The target is a VOC domain-containing protein from the Nitrospinae/Tectomicrobia group.

Target sequence: MGKIGPSGKGGIMGVIGGYHHVHIVSPDPEAVARWLGEFLGGEVTGREEPRGARNVIVRIGEAALSIRTPRPSDKIIETEGARPFGLDHICFLVDDLKAMVERMRAGGVEIAEEIFAHSGGSDAAFVVGPENVLFELIQKK

Starting antibody Fv, with VH and VL each numbered sequentially: VH: QVQLQQSGAELVRPGASVTLSCKASGYTFDSFLIHWVKQTPVHGLEWIGTILPSDGYTAYNQKFKGKAILTAGKSSSTAYMELRSLTSEDSAVYYCTGTESNIYYWGQGTLVTVSA VL: DVVMTQTPLSLPVSLGDQASISCRSSQSFLFKRYINFFHWYLQKPGQSPNLLIYKVSNRASGVPDRFSGSGSGTDFTLKISRVEAEDLGVYFCSQMFMFQLTFGGGTKLEIK

Predicted starting complex, target first:
């Protein structure tokens, strides 16, 4: 009846699923959530204020993104579009890349890279989201 | 060159419906948007709604939900606006206006007169 | 809902005057790299509105350089350095944000 405790499988700790969510820090989480809803089909699934930061939780397909306000202890810098070492982009698979890119363009989204042939016969594009977050969109063939 | 050609003037009775059309020609991008706009002396220019003819996406001014229905024929590059349950408050000039590549174009306008 | 407050409603001028028209949005442009679809139109009697300035400061084709647009955030301005007779009519501002379009109330530029 015993279960492997918090150390996991045979003394090796492991991730037990995919990544759970990504956080975006923003002075206006509701505006970010509206953007995600409009362009990526995001659905707000919750709102919280843990430790005084407003947090909006958005589901996109099976993925979760959380958007929260800064806390006083955060050291926030504005990059003016520069790309420091670290997380570069978030990627989603999409069903109709051309239609999505055209709607995004029409709605004022900056297209960082126009549709191109990706490896494995897929097509891809890059778009700039709120808070300078880069999104890659891939349509498999 | 992009041109927006609107349907002709309408004289209709209260309670009826009318469908206005806006044919876009000369555009080269699938991202061509069409907005519908009402103009009256009292309210000036009022946005009714937006349609992206390439995929039928719509957004509406809440004031006009249920009053206006936007549709489009993708292959014909024609946008349509149905105005329902007309009253004298719906008497106005109605414009379609659209954009391609940062250039904005206006149709010539359609006068709708609702008269008992 | 976004409200565009346009001032003045009427602007009487003499030919050759400088003119200035203001629009204020009730909400700011939210994202730094988002395309700001803030535009100015001129409508002459019996005509459709015609695009004058797009994306805050870009003159449309055929618009003379005596027209200039500026602004950021919630405050936008159209200036005419030397008014000519062809400039008379009603000026409208507009802004689109996520397919939601709003117009100002208009400014009638007319001879005093």
């Amino acid at each position: 009846m015993g279960k492997i405790g918090p150390s996991g499988k045979g003394g090796i700790m492991g991730v037990i699923g995919g990544y759970h969510h990504v956080h975006i820090v923003s002075p206006d989480p509701e505006a970010v959530a509206r953007w995600l809803g409009e362009f990526l089909g995001g659905e707000v699934t919750g709102r919280e204020e843990p430790r005084g930061a407003r947090n909006v939780i958005v589901r996109i397909g099976e993925a979760a993104l959380s958007i929260r306000t800064p806390r006083p202890s955060d050291k926030i810098i504005e990059t003016e579009g520069a790309r420091p070492f670290g997380l570069d982009h978030i990627c989603f698979l999409v069903d109709d890349l051309k239609a999505m890119v055209e709607r995004m363009r029409a709605g004022g989204v900056e297209i960082a890279e126009e549709i191109f042939a990706h490896s494995g016969g897929s097509d891809a594009a890059f778009v700039v989201g709120p808070e300078n977050v880069l999104f890659e969109l891939i349509q498999k063939k | 060159q992009v041109q927006l050609q609107q349907s002709g003037a309408e004289l209709v009775r209260p309670g009826a419906s009318v469908t206005l059309s806006c044919k876009a020609s000369g555009y080269t991008f699938d991202s061509f948007l069409i907005h519908w706009v009402k103009q009256t002396p009292v309210h000036g220019l009022e946005w009714i709604g937006t349609i992206l003819p390439s995929d039928g996406y719509t957004a509406y001014n809440q004031k006009f939900k249920g009053k206006a229905i936007l549709t489009a024929g993708k292959s014909s590059s024609t946008a349509y606006m149905e105005l329902r349950s007309l009253t004298s408050e719906d008497s106005a000039v109605y414009y379609c206006t659209g954009t391609e590549s940062n250039i904005y174009y206006w149709g010539q306008g359609t006068l709708v007169t609702v008269s008992a | 809902d976004v409200v565009m407050t346009q001032t003045p409603l009427s602007l009487p001028v003499s030919l050759g005057d400088q003119a200035s028209i203001s629009c204020r949005s009730s909400q700011s442009f939210l994202f730094k790299r988002y395309i700001n679809f803030f535009h100015w139109y001129l409508q002459k009697p019996g005509q459709s509105p015609n695009l004058l300035i797009y994306k805050v400061s870009n003159r449309a084709s055929g618009v003379p350089d005596r027209f200039s647009g500026s602004g950021s955030g919630t405050d936008f301005t159209l200036k005419i350095s030397r008014v000519e007779a062809e400039d008379l009519g009603v000026y409208f501002c507009s802004q689109m944000f996520m397919f939601q379009l709003t117009f100002g109330g208009g400014t009638k530029l007319e001879i005093k």

All structures and binding effects described here are inferred by computation, not observed in experiments.

What happens when the starting design, our current lead, takes VH D30V in CDR-H1? The mutation is predicted to be tolerated. Aspartate forms a salt bridge with target K98, whereas valine makes no lasting contact, so that charge pair appears dispensable. The lead is unchanged.

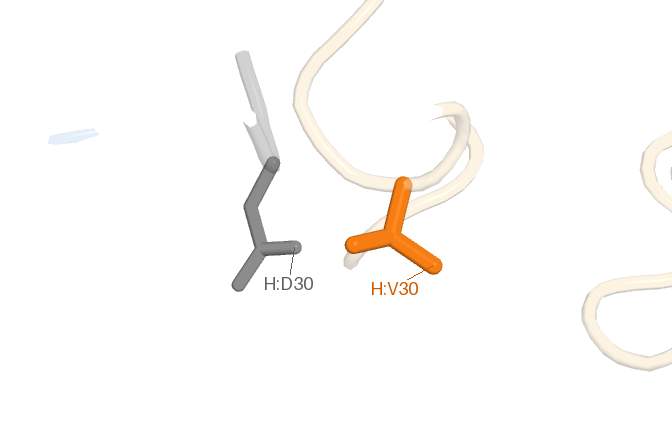
VH D30V, with the old binder overlaid on the new pose, the old side chain gray, the new one orange and no target residue near enough to appear in blue. In every panel, a dashed line is a polar contact in that particular model; the discussion ignores those that don't recur across predictions.

How does VL F31N, in CDR-L1, fare? The modelled interaction stays about as strong, and the mutation is not kept. Phenylalanine rests against target A31, V32, W35 and P130, while the small, polar asparagine finds no steady partner. Neighbouring hydrogen bonds to the target backbone also go, and VL M98 gains contact with target F39. The contacts do not explain why these losses cost so little.

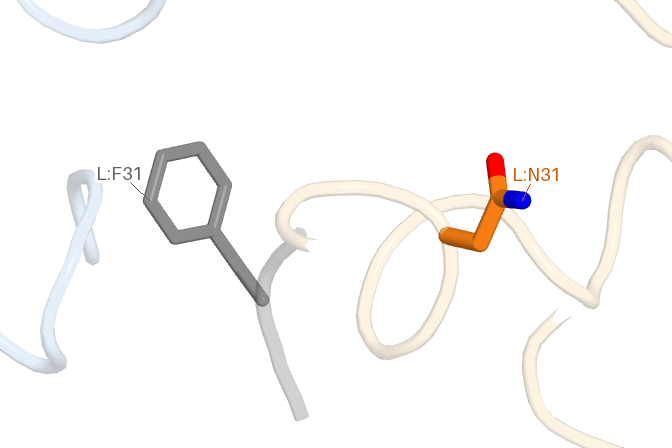
VL F31N, with the old binder overlaid on the new pose and no target residue close enough to draw.

What about VL L30F, one position earlier? By the model, binding is about equally likely, so leucine stays. Neither side chain engages the target consistently, which suggests that the ring adds bulk without finding a surface to cover.

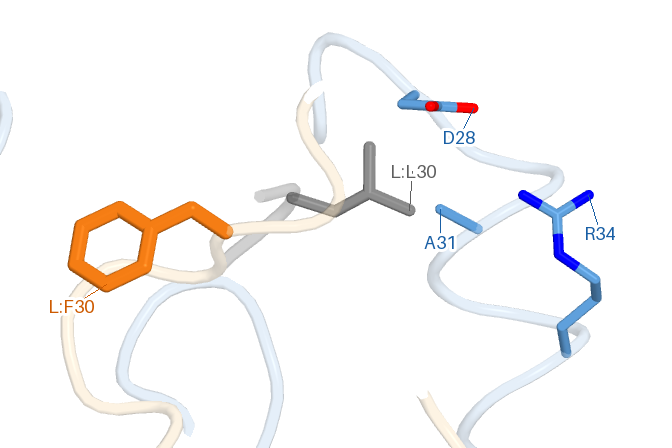
VL L30F with target D28, A31 and R34.

Does VH Y57M, in CDR-H2, change anything? It is predicted to be tolerated, without displacing the current lead. Methionine preserves tyrosine's packing against target R103 but lacks its hydroxyl and loses the hydrogen bond to target E38. That bond seems optional.

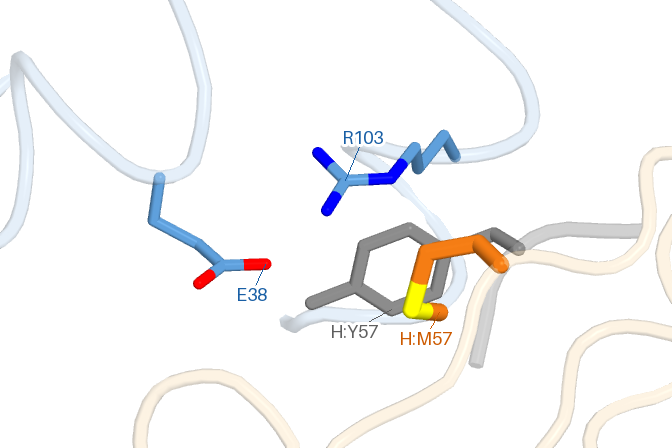
VH Y57M with target E38 and R103.

What does VL R33H do in CDR-L1? Predicted stability hardly moves, and arginine remains. Arginine lies against target E110 and V128, forming a salt bridge with the former and a hydrogen bond with target N132. Histidine touches all three and hydrogen-bonds to E110 and N132, which may compensate for the missing salt bridge.

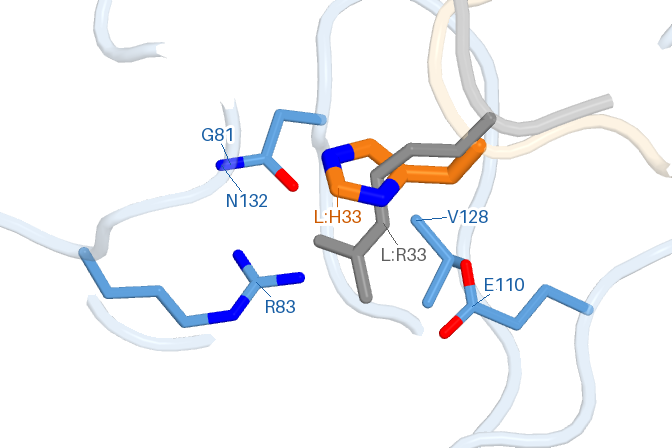
VL R33H with target E110, V128 and N132.

And VL Y34D, next door? This step leaves the modelled interaction much as it was and is not adopted. Tyrosine hydrogen-bonds to the backbone of target G107 and touches target G108. Aspartate instead brings a negative charge near target E110, normally an unfavorable pairing. The contacts give no clear reason why it is tolerated.

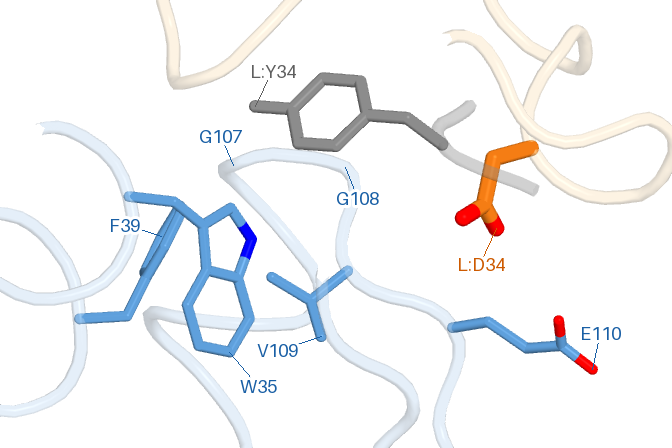
VL Y34D with target W35, G107, G108 and E110.

What follows from VL F99Q, in CDR-L3? The mutation is predicted to be severely damaging and is discarded. Phenylalanine nestles against two helical stretches of the target, touching E38 and F39 in one and R103, A106 and G107 in the other. With glutamine, the model cannot place the antibody reliably. A flexible, polar side chain is plausibly a poor substitute for the broad, nonpolar ring.

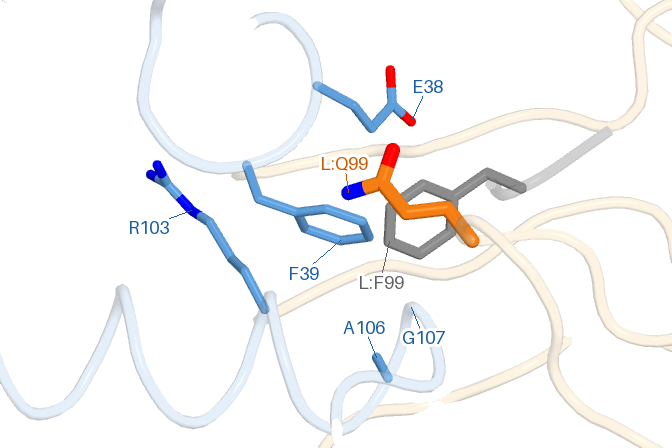
VL F99Q with target E38, F39, R103, A106 and G107.

Back in CDR-L1, how does VL L30M compare? It is predicted to be neutral, so the lead holds. Unlike leucine, methionine reaches target D28 and A31, while elsewhere VH L33 loses target A106. A new contact evidently need not bring a net gain.

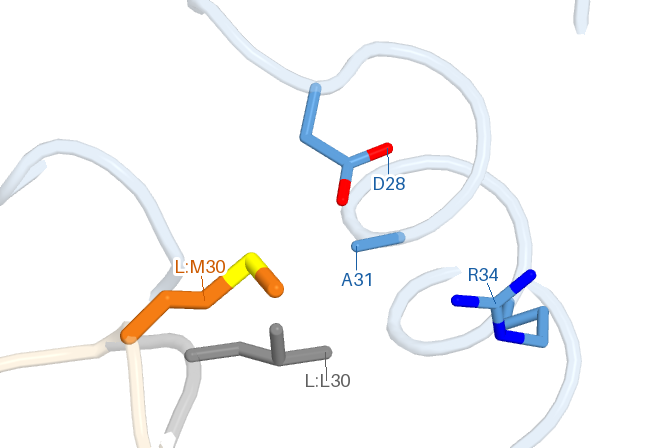
VL L30M with target D28, A31 and R34.

What if CDR-L3 takes VL F99W? The modelled interaction gets weaker, and phenylalanine stays. Tryptophan touches the same target residues and adds a hydrogen bond to E38. However, VL Y34 and I35 lose their hydrogen bonds to the target backbone at G107 and G108. The larger ring may fit only by unsettling its neighbours, although those bonds also vanish in tolerated variants and cannot be the whole explanation.

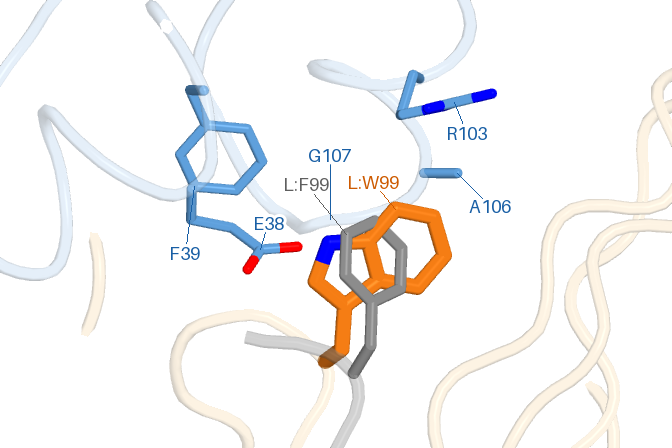
VL F99W with target E38, F39, R103, A106 and G107.

Where does VL Y34H, in CDR-L1, leave the design? It is about as likely to bind, by the model, and the lead is unchanged. Histidine only grazes target W35, G107 and G108, giving up tyrosine's hydrogen bond. Together with the aspartate result, this suggests a permissive position.

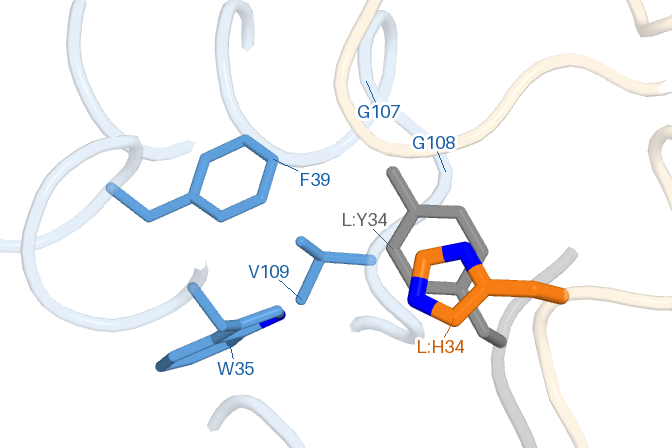
VL Y34H with target W35, G107 and G108.

What comes of VL L30V in the same loop? It is predicted to be advantageous, and this design becomes the current lead. Where leucine has no regular partner, valine settles against target P130 and E131. New hydrogen bonds join VL S28 to target D28 and VL Y34 to the backbone of target G129, though VL K32 loses its salt bridge to target E80. Since phenylalanine and methionine bring no gain here, valine's compact, beta-branched shape may be what lets the loop sit better.

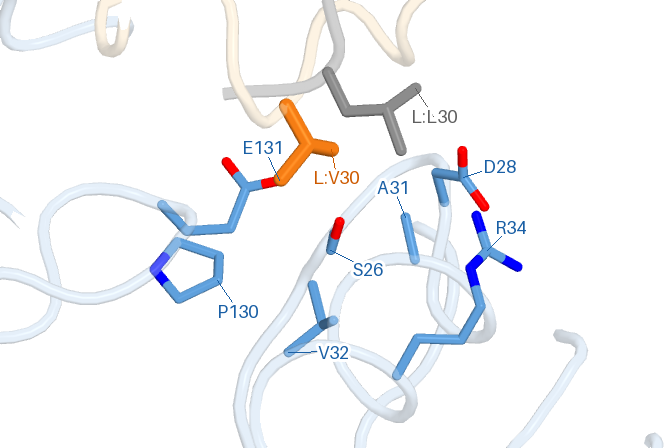
VL L30V with target D28, V32, P130 and E131.

With valine in place, what does VL F37K do in CDR-L1? It is predicted to destabilize the complex and is dropped. Both side chains touch target G108, but VL F97 loses its contact there and VL Y34 loses its bond to target G129. Glycine leaves the backbone exposed, and a flat ring probably covers it better than a flexible, charged lysine.

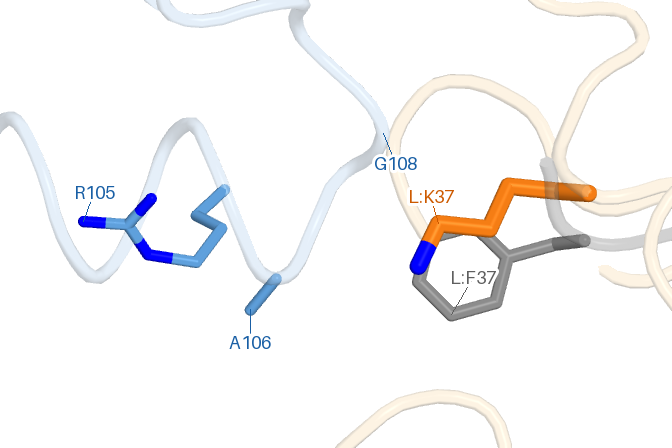
VL F37K with target R105, A106 and G108.

How does the complex respond to VH E100L, in CDR-H3? The modelled interaction gets stronger, so the mutation joins VL L30V in the current lead. Neither glutamate nor leucine holds a contact with the target. The gains appear in CDR-L1, where VL V30 adds packing against target V32 and a backbone-to-backbone hydrogen bond with target E131, and VL K32 forms a salt bridge with that same glutamate. The benefit seems indirect, perhaps from removing a charge or shifting the pose, but the contacts do not settle the cause.

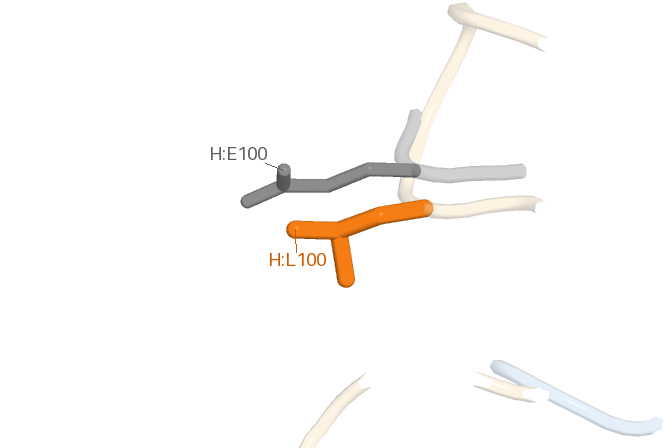
VH E100L, with no target residue close enough to draw.

What is the effect of VL I35D, in CDR-L1? The antibody is less likely to bind, by the model, so isoleucine is retained. It lies along target R105, G108, V109 and E110, and its backbone hydrogen-bonds to that of G108. Aspartate maintains none of this, and the salt bridge from VL K32 to target E131 also goes. Lost nonpolar surface and repulsion from target E110 are both plausible causes.

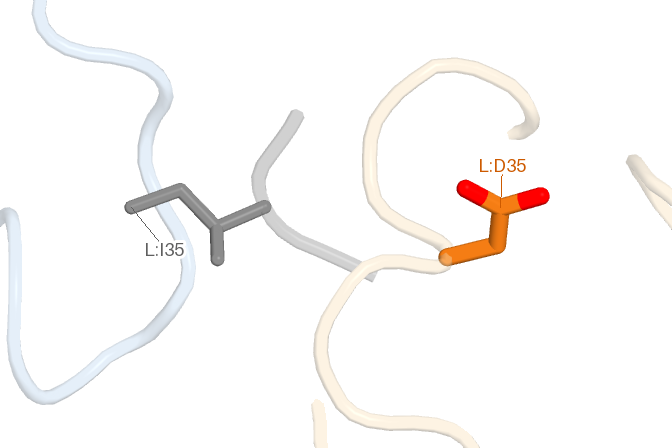
VL I35D, with the old binder overlaid on the new pose and no target residue within drawing range.

What about VH T99Q, in CDR-H3? This step is predicted to be damaging and is not carried forward. Threonine has no stable target contact, and glutamine merely brushes target A106. Meanwhile VL V30 loses target P27 and V32, along with its backbone bond to target E131. The longer side chain may nudge the pose at the expense of CDR-L1.

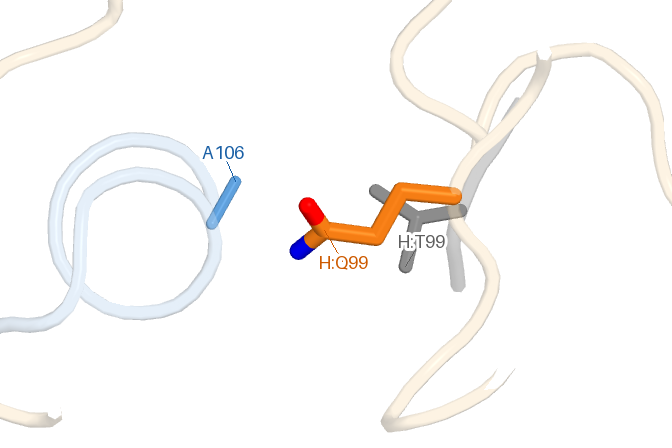
VH T99Q with target A106.

How does VL R33N fare in CDR-L1? The modelled interaction gets much weaker, so arginine stays. Asparagine still touches target V128 but loses both the packing and the salt bridge with target E110. Hydrogen bonds from VL S28 and V30 to the target disappear too. Histidine, tolerated in the starting design, still reaches E110, so engaging that glutamate may matter more than carrying a full charge, though the two mutations are tested on different leads.

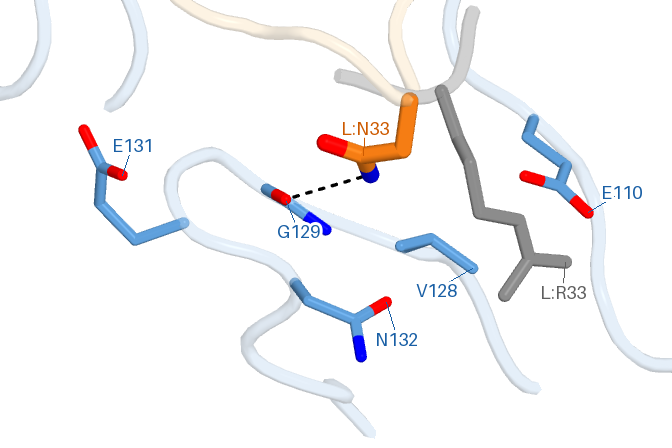
VL R33N with target E110, V128, E131 and N132.

The best design overall combines VL L30V with VH E100L. By the model, it is far more likely to bind than the starting antibody, and its interface is predicted with confidence.

Final design: VH: QVQLQQSGAELVRPGASVTLSCKASGYTFDSFLIHWVKQTPVHGLEWIGTILPSDGYTAYNQKFKGKAILTAGKSSSTAYMELRSLTSEDSAVYYCTGTLSNIYYWGQGTLVTVSA VL: DVVMTQTPLSLPVSLGDQASISCRSSQSFVFKRYINFFHWYLQKPGQSPNLLIYKVSNRASGVPDRFSGSGSGTDFTLKISRVEAEDLGVYFCSQMFMFQLTFGGGTKLEIK

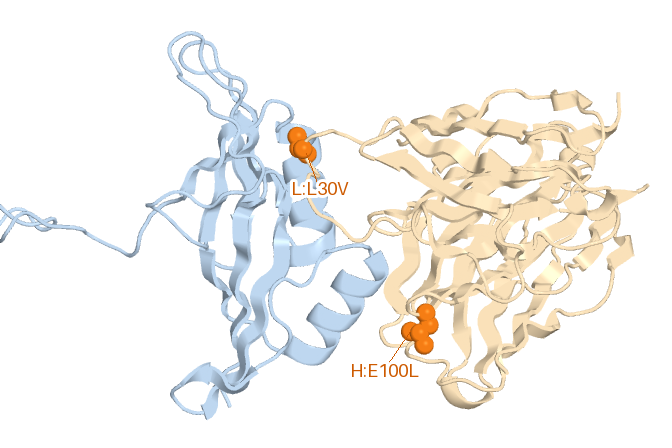
The whole final complex, with the target pale blue, the antibody pale orange and the side chains of VL L30V and VH E100L as orange spheres.

Against this target, the predictions favor an interface carried mainly by CDR-L1 and CDR-L3. They prefer phenylalanine at VL 99 against the target's helices, with VL F97 and M98 packing nearby on target W35. Along the target loop from G108 to E110, they favor hydrophobic isoleucine at VL 35, an aromatic ring at VL 37 and a side chain at VL 33, such as arginine, that can bond with E110. Compact valine suits VL 30 beside target E131, and leucine is preferred to glutamate at VH 100 despite making no steady contact.

VH 30 and 57 and VL 31 and 34 look more forgiving, at least in the starting design. The predictions argue against glutamine or the bulkier tryptophan at VL 99, aspartate at VL 35, lysine at VL 37, the short asparagine at VL 33 and the longer glutamine in place of threonine at VH 99.